# Designing a minibinder against the nucleoid-associated protein DEG43_13155

The target is the nucleoid-associated protein DEG43_13155 from Actinomycetota, or possibly one domain of it, and the binder is a helical protein of 90 residues.

Target sequence: MNLGSILGAAQDMQAKVVESQQRLAAATVQGQSGGGAVQIDVNGGFQFQRVKIDPSVIDANDPEMLEDLILAALHDCSAQVEAAQSRENPVGGLDLGGLGGLGGLFGG

Starting binder: SEERAVRALERVFERMAGSKNPDEEIENFARVLAERGKKKRAMKLIKLLKKLVEKDKRDKKLRKAIDKFEKRLKKYFKEEEEDDEEEEEN

Folding the sequences together gives this model.
Amino acid sequence: MNLGSILGAAQDMQAKVVESQQRLAAATVQGQSGGGAVQIDVNGGFQFQRVKIDPSVIDANDPEMLEDLILAALHDCSAQVEAAQSRENPVGGLDLGGLGGLGGLFGG
Amino acid sequence: SEERAVRALERVFERMAGSKNPDEEIENFARVLAERGKKKRAMKLIKLLKKLVEKDKRDKKLRKAIDKFEKRLKKYFKEEEEDDEEEEEN
């Protein structure tokens, strides 16, 4: 056991964290509300990419309905991003399953 | 107007009832209303939804979605009442 082996293991773990963050940034999930009346695309890094609103749920005399739907869709986005982040937790995978756990997640 | 609000509500609940996970959508929508703390608005929506159910009794999926939404809102309001009662007694 030597310092070079310990440093190499730390660098490998850091590289896996960067790779996981890159996969999260490239992965798009969708939050929605009102049965798809509001759809918001977001990546695993909480970068919002697209909003689509069905015009049939828009009422200028009751803007609170659309506000409620948008907020509900944003809450769903948070749930979807958190789920994606949990699947891509390289530190947790390394800690819980060692090399076998991480290999099972990424190596199939 | 009330007619436009009812129509917008109908479209929303029709979509939620036909969605892949209607229970999750209904719960999320009710949660947002409860967290915004607008009890008067939530009661108004329930009143409008009951009018919608009476006019379109044939749509079972819509009726189930509206019933579930009302049940979830009432649960949130009951939790608020319990918190208020405890504070008043203390």

The site on the target includes a glycine loop, Gly34 to Gly36, and a largely polar loop from Asp54 to Asp62 that also carries Val57. Next comes a helical stretch, where acidic Glu64 and Asp68 lie among nonpolar Met65, Leu69, Leu71 and Ala72. All structures and outcomes described here are computed predictions, plausible but untested by experiment.

Each variant is made from the template, meaning the best design so far, and edits always refer to the binder. The first template is the starting binder, which cannot be placed reliably on the target, so its residues have no assignable contacts.

## The binder's first two helices

The first variant combines two conservative edits in helix 1, R11K and V12I. Swapping them in is predicted to leave binding about as strong as before. The binder's placement stays uncertain, and neither edit is kept. Retaining a positive charge at one position and a branched hydrocarbon at the other probably changes little.

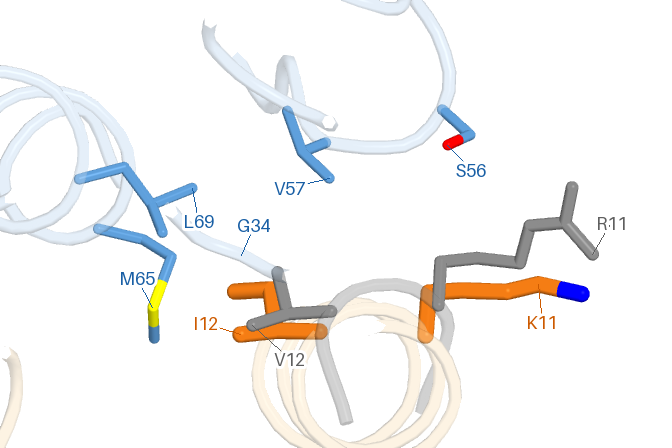
V12I and R11K near target Ser56, Val57, Met65 and Leu69, with old side chains in gray, new ones in orange and target residues in blue. Dashes in these pictures mark polar contacts in a single prediction; the text follows the consensus of the predictions, so the two can differ.

V12W and R15S put a large aromatic ring and a small hydroxyl group on the same helix. Predicted affinity after these edits stands below that of the template. No dependable pose emerges. Tryptophan may be too bulky, but its effect cannot be separated from the loss of arginine.

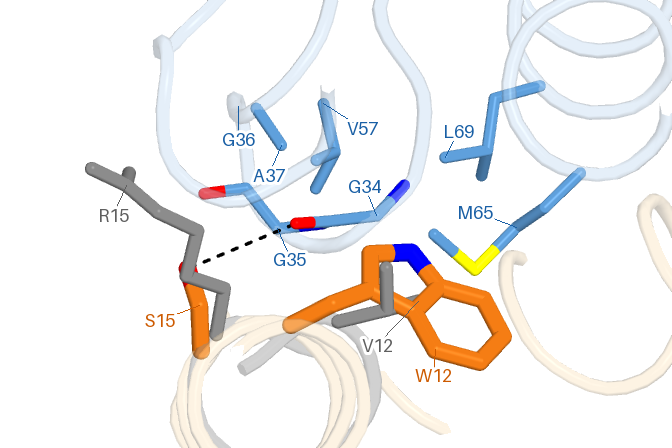
V12W and R15S with target Gly34 to Ala37, Val57, Met65 and Leu69.

R11Q in helix 1 and R36Y in helix 2 each replace an arginine with a neutral residue. This variant's modelled binding is on par with the template's. A pose does appear, with binder Gln11 against target Ser56 and binder Tyr36 against target Leu71 and His75. A ring can suit such neighbours, but the contacts bring no clear advantage, and the edits are dropped.

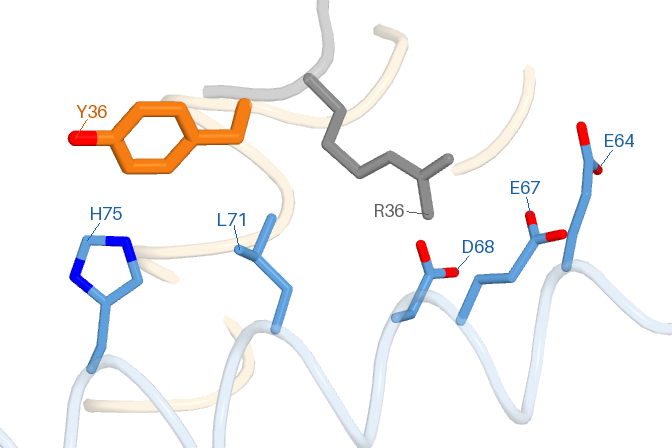
R36Y with target Glu64, Glu67, Asp68, Leu71 and His75.

## Across the binder's helices and a connecting loop

K38R exchanges one positive side chain for another in helix 3. The variant is predicted to keep roughly the same affinity. Binder Arg38 lies against target Glu64 and forms a salt bridge with it. Lysine could offer the same charge pairing, which may be why the template is not displaced.

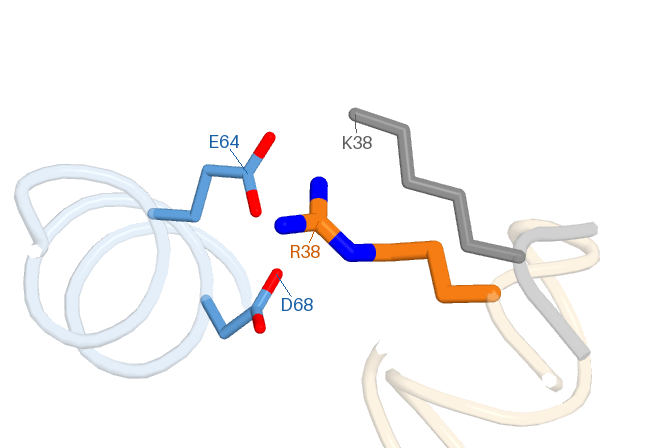
K38R with target Glu64 and Asp68.

V12F, made alone, replaces the compact valine in helix 1 with an aromatic ring. Binding under this edit is expected to be impaired. There are no trustworthy contacts to inspect, but the result, like that of the tryptophan variant, suggests limited room at binder position 12.

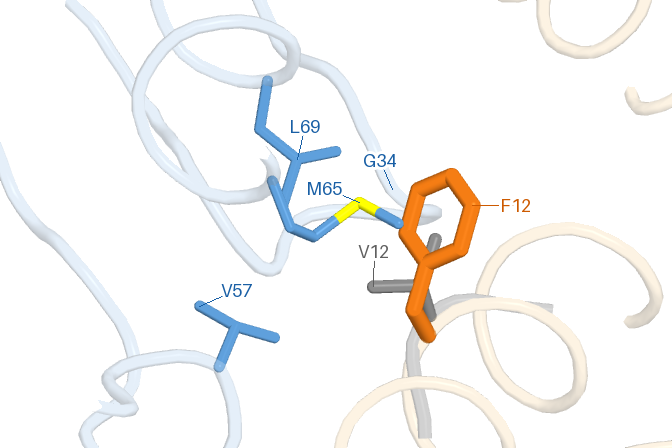
V12F with target Gly34, Val57, Met65 and Leu69.

S19L makes a small polar residue hydrophobic in the loop after helix 1. In the model, this binder binds about as strongly as the template. Binder Leu19 touches target Gly35, but glycine presumably offers little surface for burying a leucine. Serine stays.

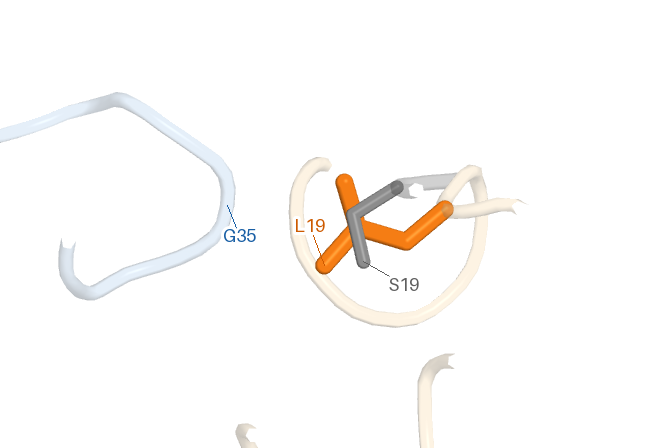
S19L with target Gly35.

R11M removes a charge from helix 1, while L45A trims a hydrophobic side chain in helix 3. Making both edits should leave an equally good binder, according to the prediction. The pose remains unresolved, so contacts offer no explanation, and the template is unchanged.

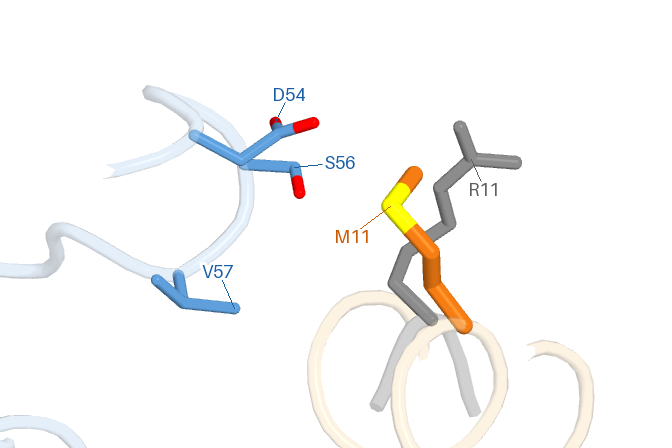
R11M with target Asp54, Ser56 and Val57.

R36N and K38N put short, neutral amides in place of positive residues where helix 2 gives way to helix 3. Computed affinity stands about level with the template's. Without a settled pose, the most one can infer is that the starting binder depends little on these charges. Neither edit is carried forward.

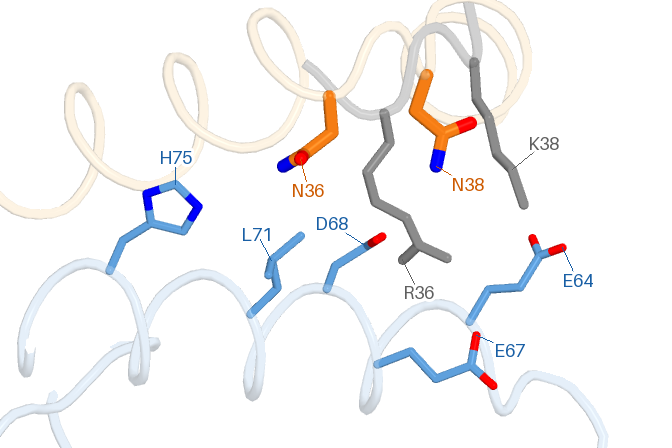
R36N and K38N with target Glu64, Glu67, Asp68, Leu71 and His75.

R41A cuts an arginine in helix 3 back to a methyl group. This variant's predicted binding is weaker than the template's. It cannot be placed with confidence either. Lost attraction to an acidic target is a possible cause, though the preceding variant suggests that charges are not all equally important.

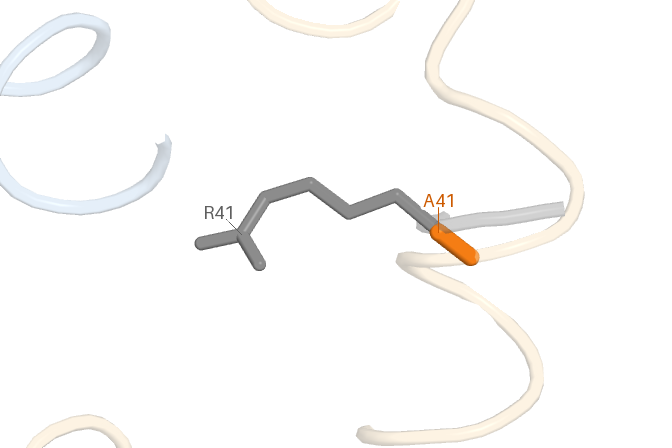
R41A, with the old binder laid onto the new pose and no target residue close enough to draw.

N28T puts a branched hydroxyl side chain in helix 2, and L45M puts a more flexible hydrophobic one in helix 3. The variant essentially keeps its computed affinity. Binder Thr28 rests on target Ala72, while binder Met45 finds no lasting partner. That small patch seems to add little, and both edits are set aside.

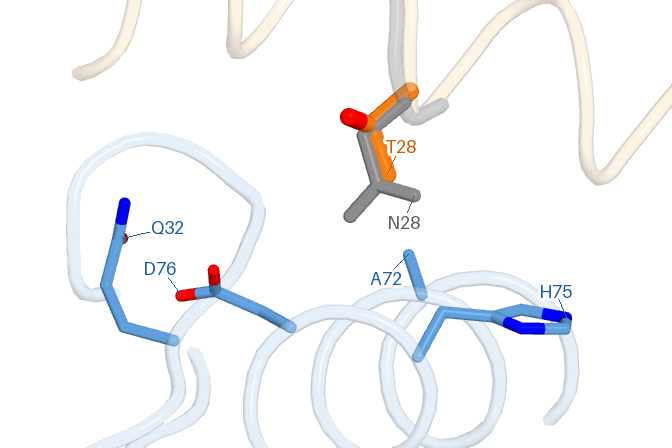
N28T with target Gln32, Ala72, His75 and Asp76.

V12N and R15I reverse a pattern on helix 1, making a nonpolar position polar and a charged one nonpolar. Modelled binding under this pair is impaired. The pose is again uncertain, and neither edit can be blamed alone, although the result fits a preference for a modest hydrocarbon at binder position 12.

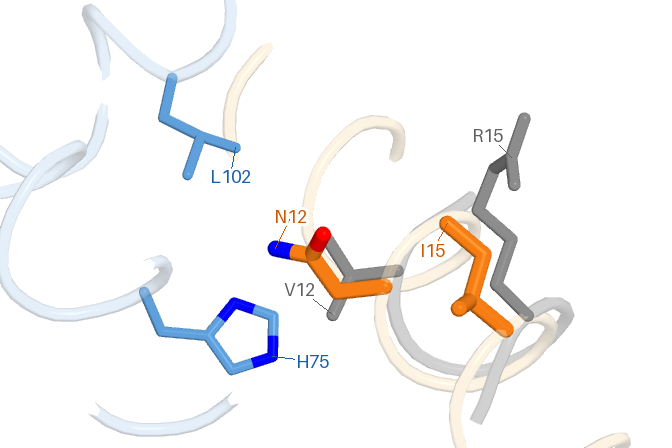
R15I and V12N with target His75 and Leu102, the old binder laid onto the new pose.

## The target's two loops

R15K in helix 1 and E25D in helix 2 shorten two side chains of the still unplaced starting binder while preserving their charges. This variant is predicted to bind far more strongly, and it becomes the template.

Binder Lys15 lies against target Gly35, Ala37 and Asp54, forming a salt bridge with Asp54. Binder Asp25 touches target Gly34 and hydrogen-bonds to the backbone of Gly34 and Gly35. Glycines leave their backbone accessible, and a short carboxylate can accept hydrogen bonds there with little flexibility to lose. This may anchor the pose, though the variant does not isolate either edit.

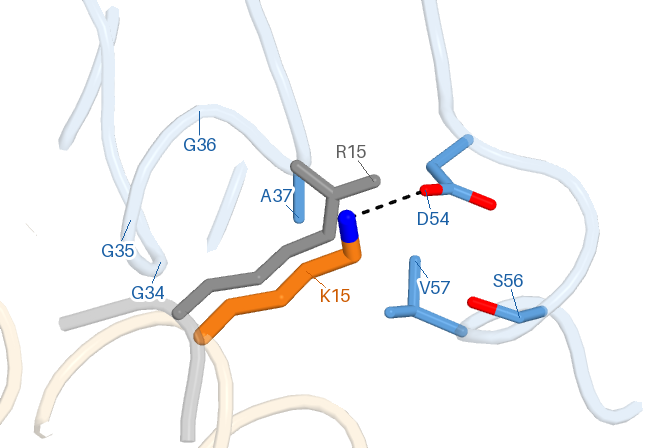
R15K with target Gly34 to Ala37, Asp54, Ser56 and Val57.

A5S adds a hydroxyl early in helix 1, where binder Ala5 hydrogen-bonds through its backbone to target Asp59. Swapping in serine is predicted to give a stronger binder, and the edit joins the template. Binder Ser5 now bonds to target Asp59 through its side chain. The likely benefit is a small hydrogen-bond donor suited to an acidic loop.

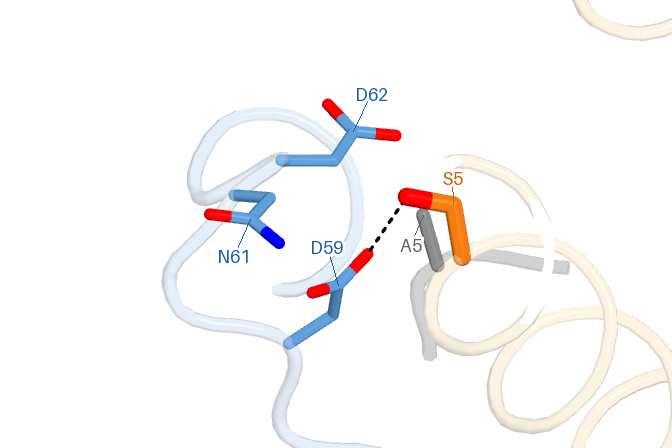
A5S with target Asp59, Asn61 and Asp62.

D25L puts leucine in place of the binder aspartate that bonds to the backbone of target Gly34 and Gly35. Predicted affinity after this edit stands far below the template's. The binder no longer has a reliable pose. Leucine resembles aspartate in shape but has no side-chain hydrogen-bond acceptor, which suggests that the polar grip on the glycine loop is central. Aspartate stays.

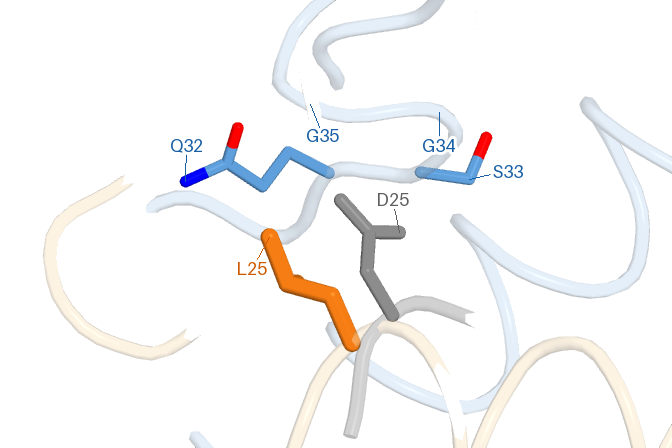
D25L with target Gln32, Ser33, Gly34 and Gly35.

V12I and K15N alter helix 1, where binder Val12 touches target Val57 and Leu69, and binder Lys15 meets target Gly35, Ala37 and Asp54. This variant's computed binding is on par with the template's, and it is not adopted.

Binder Ile12 also reaches target Met65, whereas binder Asn15 retains only target Gly35 and has no salt bridge. Elsewhere, binder Arg11 meets target Val57, binder Asn28 bonds to the backbone of target Ala72, and binder Asp25 loses its packing against target Gly34. Gains may offset losses, but the lysine appears dispensable in this setting.

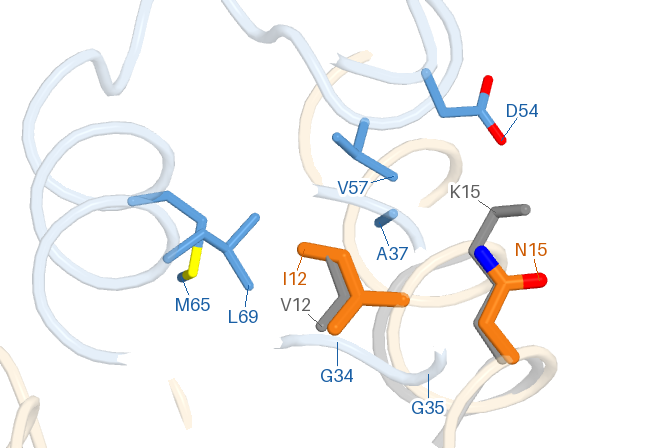
K15N and V12I with target Gly35, Ala37, Asp54, Val57, Met65 and Leu69.

## The binding face and its margins

M43L changes a residue in helix 3 that has no consistent contact with the target. The variant is expected to keep its affinity. Binder Leu43 likewise finds no partner, and binder Asp25 again loses its packing against target Gly34. A conservative exchange outside the interface probably matters little, and methionine is retained.

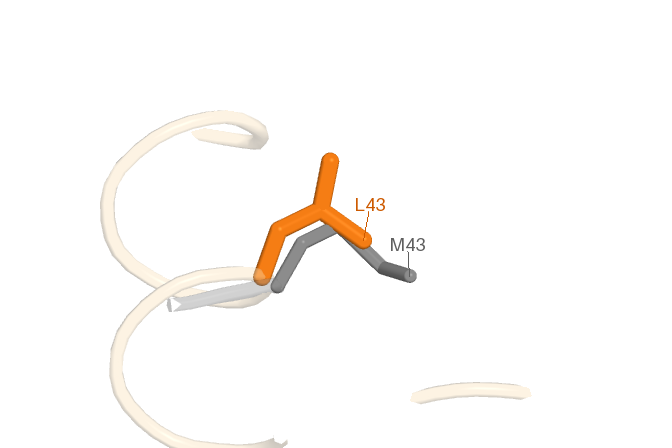
M43L, with no target residue near enough to be drawn.

A8L and A34V enlarge two binder alanines: Ala8 in helix 1 touches target Val57, while Ala34 in helix 2 has no regular target partner. Predicted binding under these edits is improved, and both enter the template.

Binder Leu8 spans target Val57, Asp59 and Met65, whereas binder Val34 still makes no lasting contact. Binder Ser1 and Arg4 now engage target Asn61, and Arg4 forms a salt bridge with target Asp59. In exchange, binder Ser5 loses its bond to target Asp59, binder Arg36 its salt bridge with target Glu67, and binder Arg41 its packing against target Glu64. Fuller burial of nonpolar surface by leucine is a plausible explanation, but an indirect contribution from valine cannot be excluded.

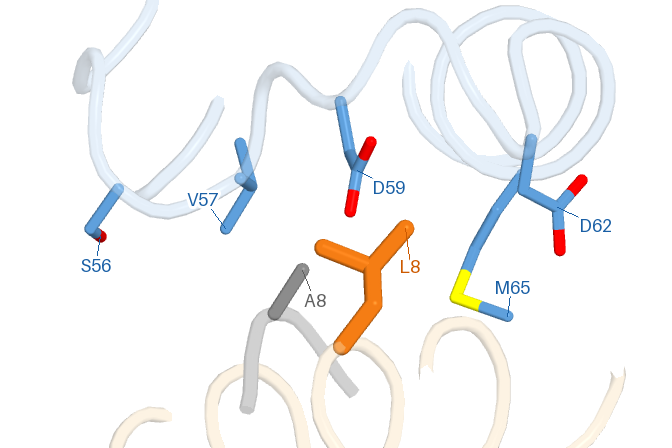
A8L with target Ser56, Val57, Asp59, Asp62 and Met65.

D25Q lengthens and neutralizes the binder residue bonded to the target's glycine loop, and L45E adds a negative charge where binder Leu45 only grazes target Met65. This binder is predicted to bind more weakly than the template, so neither edit is kept.

Binder Gln25 still bonds to the backbone of target Gly34 and Gly35, now lying against Ser33 and Gly35, while binder Glu45 has no stable contact. Binder Ser1 and Ser5 lose their bonds to target Asn61, and binder Arg4 trades its salt bridge with target Asp59 for simple packing. Binder Val12 gains contact with target Met65, and binder Arg41 a salt bridge with target Glu64. The longer glutamine may shift the binder, or the acidic target may repel the glutamate; the two effects are not separated.

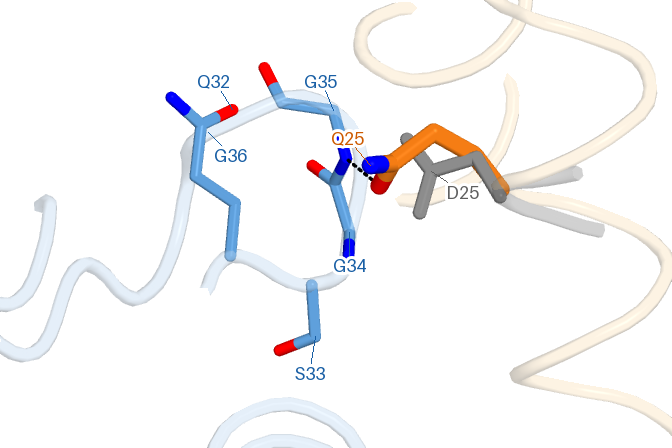
D25Q with target Gln32, Ser33 and Gly34 to Gly36.

## The whole interface

The best design carries A5S, A8L, R15K, E25D and A34V, and its predicted binding is far stronger than that of the starting binder.

Final binder: SEERSVRLLERVFEKMAGSKNPDEDIENFARVLVERGKKKRAMKLIKLLKKLVEKDKRDKKLRKAIDKFEKRLKKYFKEEEEDDEEEEEN

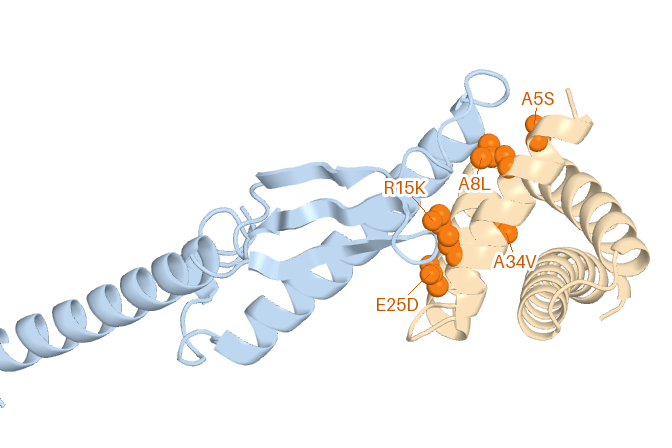
The final complex, with the target in pale blue, the binder in pale orange and the side chains that differ from the start as orange spheres.

The predictions favor a short hydrogen-bond acceptor, aspartate, at binder position 25, facing the backbone of the target's glycine loop. Lysine at binder position 15 complements it by pairing with target Asp54, although asparagine is tolerated alongside V12I. A small donor suits binder position 5, where serine ends up bonded to target Asn61 and Asp62.

Against target Val57, Met65 and Leu69, they favor aliphatic side chains: leucine at binder position 8, tested only with A34V, and valine or isoleucine at position 12. Along the target helix, the modelled interface also uses binder Phe29, Val32 and Leu33 for packing, though these are never varied. Positive residues meet the nearby acids, with binder Lys38 pairing with target Glu64 and Asp68, and binder Arg41 with target Asp62.

The predictions argue against leucine at binder position 25, an aromatic ring at position 12 and trimming Arg41 to alanine. They also disfavor V12N with R15I and D25Q with L45E, though the responsible edit in each pair is unknown.